The target is a hydrogenase maturation protease from Thermoprotei.

Target sequence: MSSKIIGVGNTLFGDDGVGFYYAYALRECSKSSVPIVSVETLDYSSLELIEGASNVVFIDAGNPGRLSEPRLFLFEKEELEGIIGNSGVSAVDPHDLSPLQLVYIGYSLGSFGGKAFFLVIPSFRIDIGFGLSRETAEKVFGSLVLLESLVRGLGETLIVDKECFSRKINEKVVYDSSP

Starting binder sequence: MKTFEEFIEELKNSKAYKELVEAVKKAPEEELIEILRKYGKRVIRKRPNLTRDEKREILKMLEKVLESRNQ

In silico complex, binder last:
Amino acid sequence: MSSKIIGVGNTLFGDDGVGFYYAYALRECSKSSVPIVSVETLDYSSLELIEGASNVVFIDAGNPGRLSEPRLFLFEKEELEGIIGNSGVSAVDPHDLSPLQLVYIGYSLGSFGGKAFFLVIPSFRIDIGFGLSRETAEKVFGSLVLLESLVRGLGETLIVDKECFSRKINEKVVYDSSP
Amino acid sequence: MKTFEEFIEELKNSKAYKELVEAVKKAPEEELIEILRKYGKRVIRKRPNLTRDEKREILKMLEKVLESRNQ
């Protein structure tokens, strides 16, 4: 049984990069029995990231204004089919997939049959520029217990040096300036 | 084999870049960031493994596209 953590985020656009920064900080600051991967975009070639995995955990930014606190989601295949089908096939951009869309495609093609978990971090500022808002960084810190509990529940180990993790995330925080 | 400078020059001469500039000039202000974000993803896919300094140059390019809206 194999599990993987995948942080997804566009680091050119502020808090939209949070999943990437999160996974990067985990790789630097934790002992993990599961691989931790950072990517900036997803497309059809990204199916290789989930192929054959028993569990995948995506870390991704939420849309501004949709969430005020981190949330962990698990969608069964039938739920995903309902969500994606209701949003319409026209909402799928094969060059810019969401984690949810990637998993749906993996199920549809039979290349992925495991469980997909989605840790969604609130975003507060999506603008041109590197770095995280202080607000989003605080939500990253608040979400760590969710991730650790999930990984433990999967029978895996994630032990985070929280001082290291806090420092790595805080290094990405910007205050009203571009680099 | 292309240098980053050659990559940027090809981007700026491309149809996609010209379409970006036109889209930014025409779109409502509330749509501009999403248009630029999608274009930024396209650039990352075309040249993976950009360094931080190279990404900074991409950001400068996108900022200039925004500035062109006022010209």

Every structure and effect described here is a prediction, and none rests on a binding measurement.

Q: What does L36I+R52H do to the starting binder, our first reference?

A: Computed binding goes down. On binder helix 3, I36 keeps leucine's contact with target F13 and adds I128, while H52 on helix 4 still meets target F130. However, binder I33 and L62 both lose F13, so looser packing around that ring may be the cost.

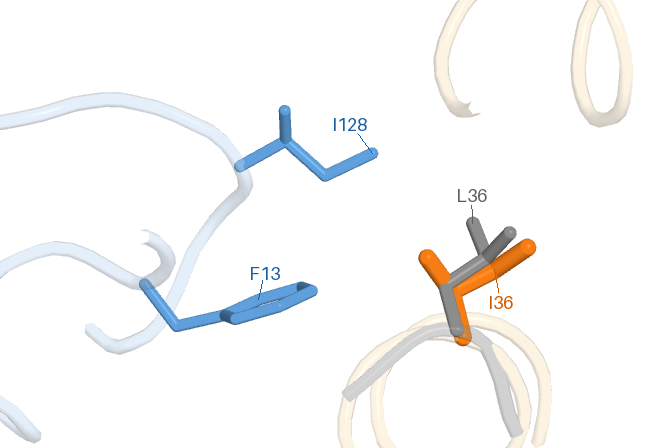
L36I beside target F13 and I128, with the old side chain gray, the new one orange and target residues blue. Each close-up shows one of several predicted models, with close polar atoms joined by dashes; the description keeps to bonds found in a majority of the models.

Q: How does R37K+K38F, on helix 3, fare?

A: It underperforms in silico. K37 preserves arginine's salt bridge to target D16 and its contact with F13. F38 lies against target D93 and D96, where lysine only grazed D96. An aromatic ring is probably a poor partner for these acids, and binder I33 also loses F13.

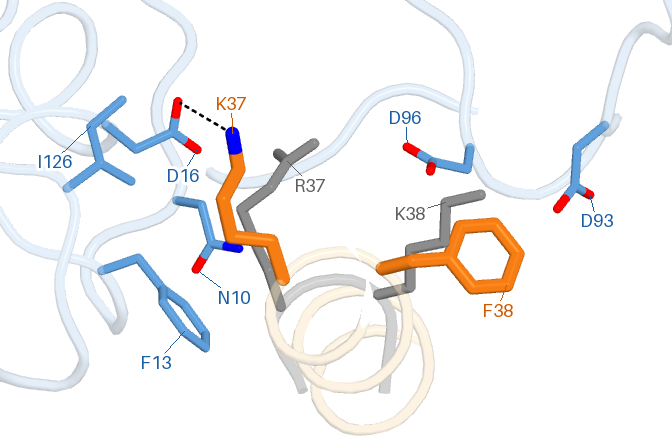
R37K+K38F with target F13, D16, D93 and D96.

Q: What about I33L+R45P, also on helix 3?

A: Computed binding falls sharply, and no reliable pose emerges. In the reference, I33 rests on target F13, I126 and I128, and R45 on target D43 and H95. Proline may disrupt the helix, though its effect cannot be separated from leucine's.

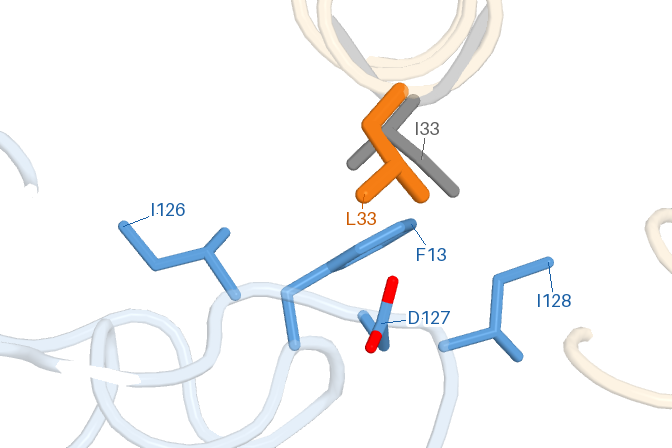
I33L laid onto the reference pose, near target F13, I126 and I128.

Q: How does I33Y+R52E compare?

A: It underperforms badly in silico, leaving the binder's placement uncertain. Tyrosine brings a larger, more polar group to the hydrophobic patch at target F13, and glutamate reverses the charge beside target F130. Either could be responsible.

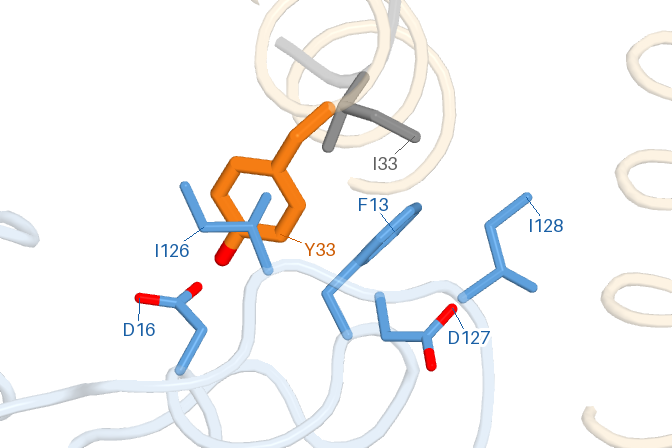
I33Y near target F13, D16, I126 and I128.

Q: What follows from Y39F+I44F+L59I?

A: The trio outperforms the reference in silico and replaces it. On helix 3, F44 keeps isoleucine's contacts with target L12 and E40 and adds N10 and T41, although binder K41 loses N10. The ring plausibly covers these loops more fully, but the three mutations share the credit. Position 39 has no steady target contact before or after, and I59 on helix 4 retains target L12, I128, G129 and F130.

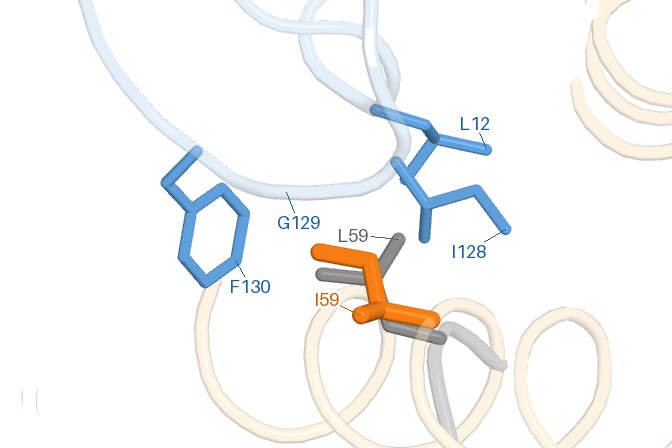
L59I among target L12, I128, G129 and F130.

Q: What happens with R52Y+E63M on helix 4?

A: This pair is computed to be strongly unfavorable. It exchanges charged side chains touching target F130 and I128 for uncharged ones. That might seem to suit hydrophobic partners, but there is no dependable pose to explain the result.

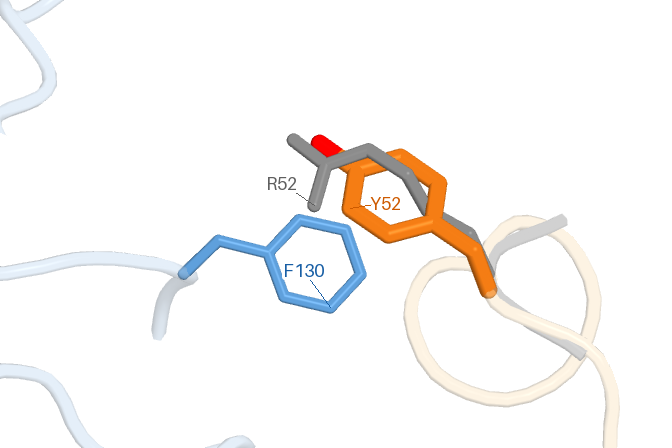
R52Y laid onto the reference pose, beside target F130.

Q: And G40M+F44A on helix 3?

A: Computed binding drops steeply, with no trustworthy model of the complex. Alanine removes the ring covering target N10, L12, E40 and T41. Methionine adds bulk where glycine just brushed target L12, so both a gap and crowding are possible.

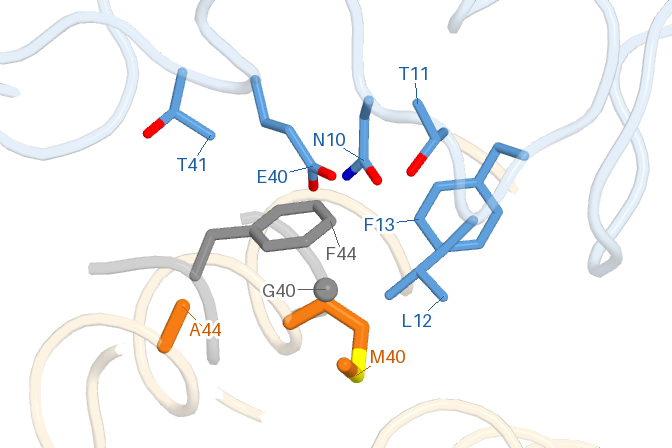
G40M+F44A near target N10, L12, E40 and T41.

Q: Where does L32A+F44S leave the binder?

A: It underperforms by a wide margin in silico. Position 32, on helix 3, has no steady target contact either way. S44 only skims target L12 and E40, suggesting that serine is too small here. Binder I33 also loses target F13 and I126, and new contacts from binder L62 and L66 to I128 apparently do not compensate.

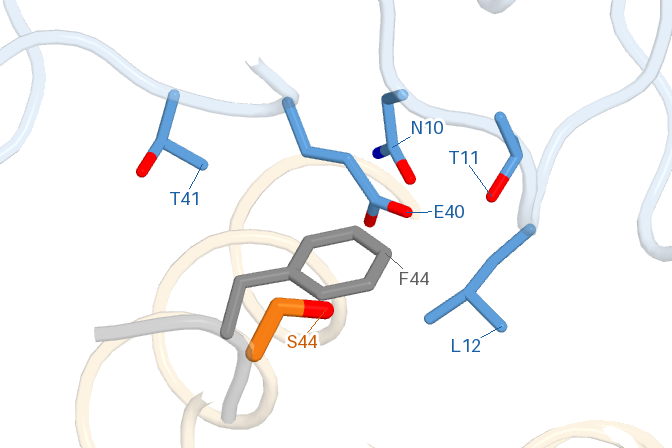
F44S facing target N10, L12, E40 and T41.

Q: What is the effect of F44D+R52G?

A: It is computed to be highly unfavorable, and the pose becomes unreliable. Aspartate replaces the ring with a negative charge near target E40, which may repel it. Glycine removes the side chain touching target F130 and could weaken helix 4.

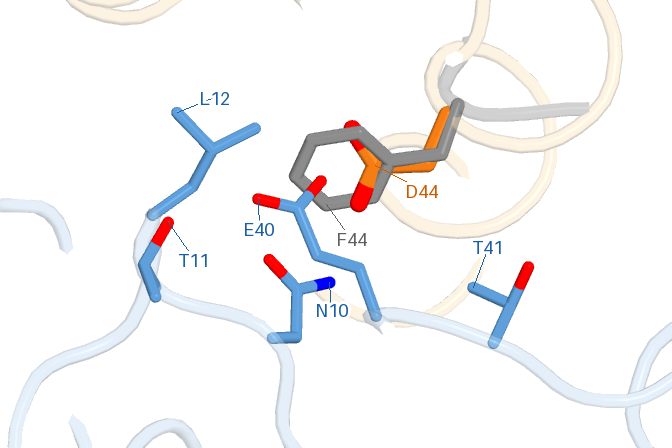
F44D near target N10, L12, E40 and T41.

Q: How does R42K+R52W perform?

A: Computed binding goes far down. Position 42, on helix 3, stays without a steady target partner. W52 leaves target F130 for G62, N63, P64 and I126 and hydrogen-bonds to the S123 backbone. Meanwhile binder R37 loses its backbone hydrogen bond to target N10, and R45 loses D43. The new contacts may reflect a displaced binder.

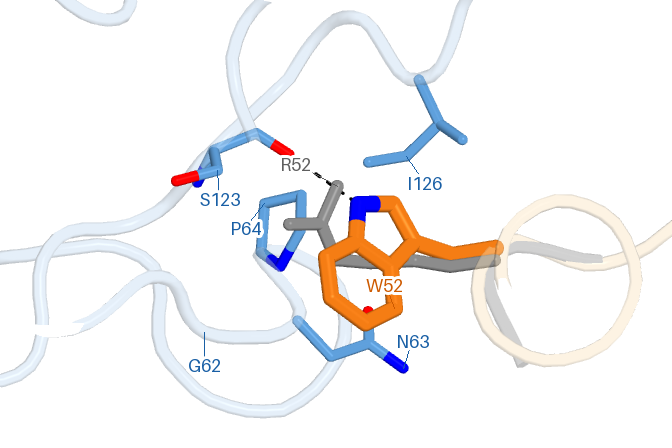
R52W with target G62, N63, P64, S123 and I126, the old binder laid onto the new pose.

Q: What comes of L36F+F44L+R45K, all on helix 3?

A: The set underperforms heavily in silico. F36 adds target I128 to F13, while L44 keeps L12, E40 and T41 but loses N10. K45 forms a salt bridge with target D43 but gives up arginine's contact and backbone hydrogen bond with H95. Binder R37 also loses its bond to target N10. Lost anchoring may outweigh the gains.

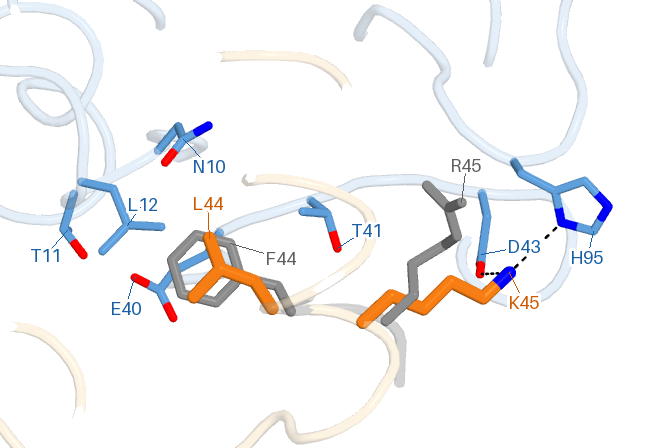
F44L+R45K with target N10, L12, E40, D43 and H95.

Q: What does R52E+E63K do on helix 4?

A: Computed binding goes up, and this becomes the reference. E52 still touches target F130 and gains a salt bridge to K172 on a target helix, a plausible benefit. K63 meets target I128 as glutamate did. Binder K55 gains target T11 and L62 gains I128, while I33 loses I126. The mutations come together, so neither earns sole credit.

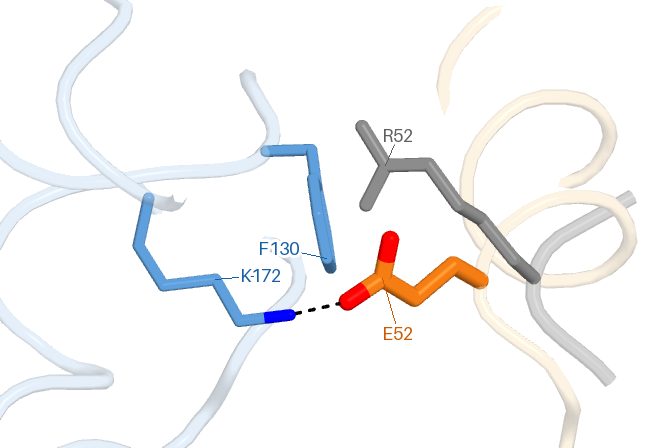
R52E with target F130 and K172.

Q: How about I33Y+L66E?

A: The pair is computed to be unfavorable. Y33 keeps target F13, adds I126 and hydrogen-bonds to D16. On helix 4, E66 presses against target I128, which leucine only grazed. These added contacts do not explain the decline, but both trials containing I33Y underperform, which casts suspicion on tyrosine.

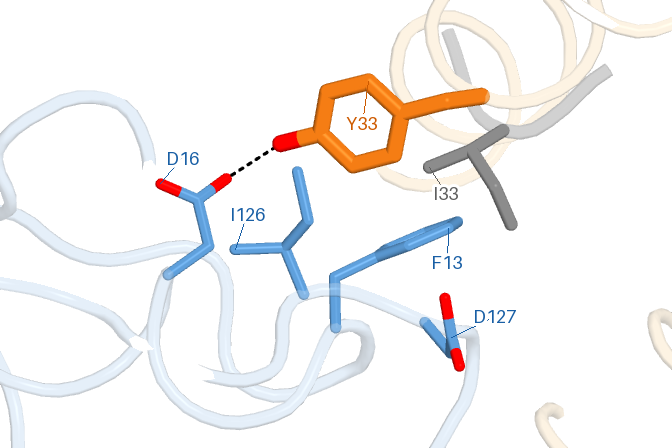
I33Y with target F13, D16 and I126.

Q: What does F44L+R45K do on the current reference?

A: Computed binding is essentially unchanged, so the reference stays. L44 matches the ring's contacts with target N10, L12 and E40. K45 keeps target H95, adding a further hydrogen bond to it and a salt bridge to D43. Binder L36 loses target I128, and K55 loses T11. This points to L36F in the earlier triple mutant's decline, although the reference has changed since then.

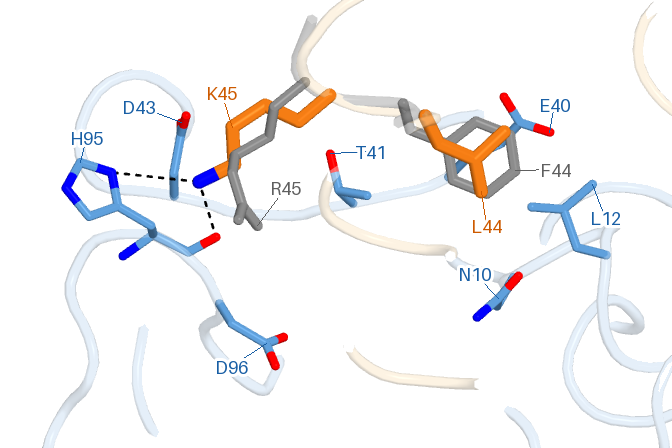
F44L+R45K among target N10, L12, E40, D43 and H95.

Q: What is the result of G40S+L66K?

A: It outperforms in silico and becomes the reference. Where glycine scarcely reached target L12, S40 hydrogen-bonds to N10, suggesting room for a small polar group. K66 firms up leucine's marginal contact with target I128, probably through its aliphatic stem. Binder I33 gains target I126 and I128, while L36 loses I128 and K55 loses T11. Either mutation could drive the gain.

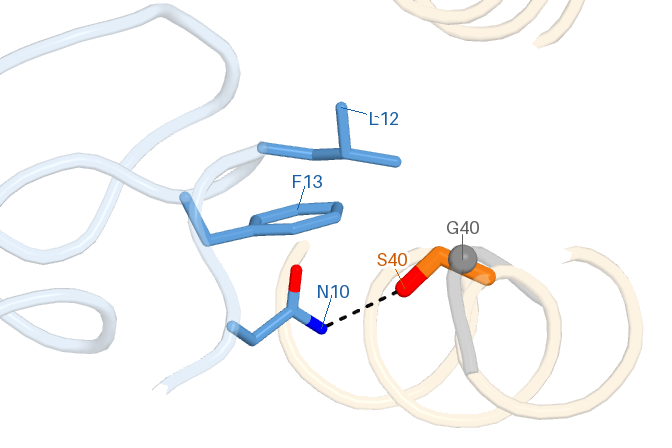
G40S near target N10, L12 and F13.

The best design carries Y39F+G40S+I44F+R52E+L59I+E63K+L66K. It far outperforms the start in silico, and its interface is predicted with confidence.

Final binder sequence: MKTFEEFIEELKNSKAYKELVEAVKKAPEEELIEILRKFSKRVFRKRPNLTEDEKREIIKMLKKVKESRNQ

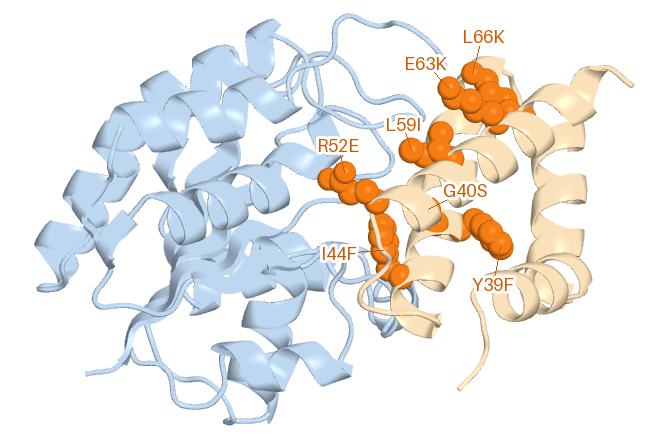
The final complex, with the target pale blue, the binder pale orange and side chains differing from the start as orange spheres.

The predictions favor aliphatic side chains at binder positions 33, 36, 59 and 62 against the target's loop residues L12, F13 and I126 to F130. Position 44 suits a large hydrophobic residue, phenylalanine or apparently leucine, over target N10, L12 and E40. Around this core, binder R37, K41 and K55 pair with target D16, D96 and E40, and arginine or lysine at 45 meets H95.

The favored combinations also include serine at binder position 40 for target N10, glutamate at 52 near target K172, and lysines at 63 and 66 along target I128. Although none was tested alone, the predictions argue against small or acidic residues at binder position 44, proline at 45, methionine at 40, and aromatic rings at 33, 36, 38 or 52.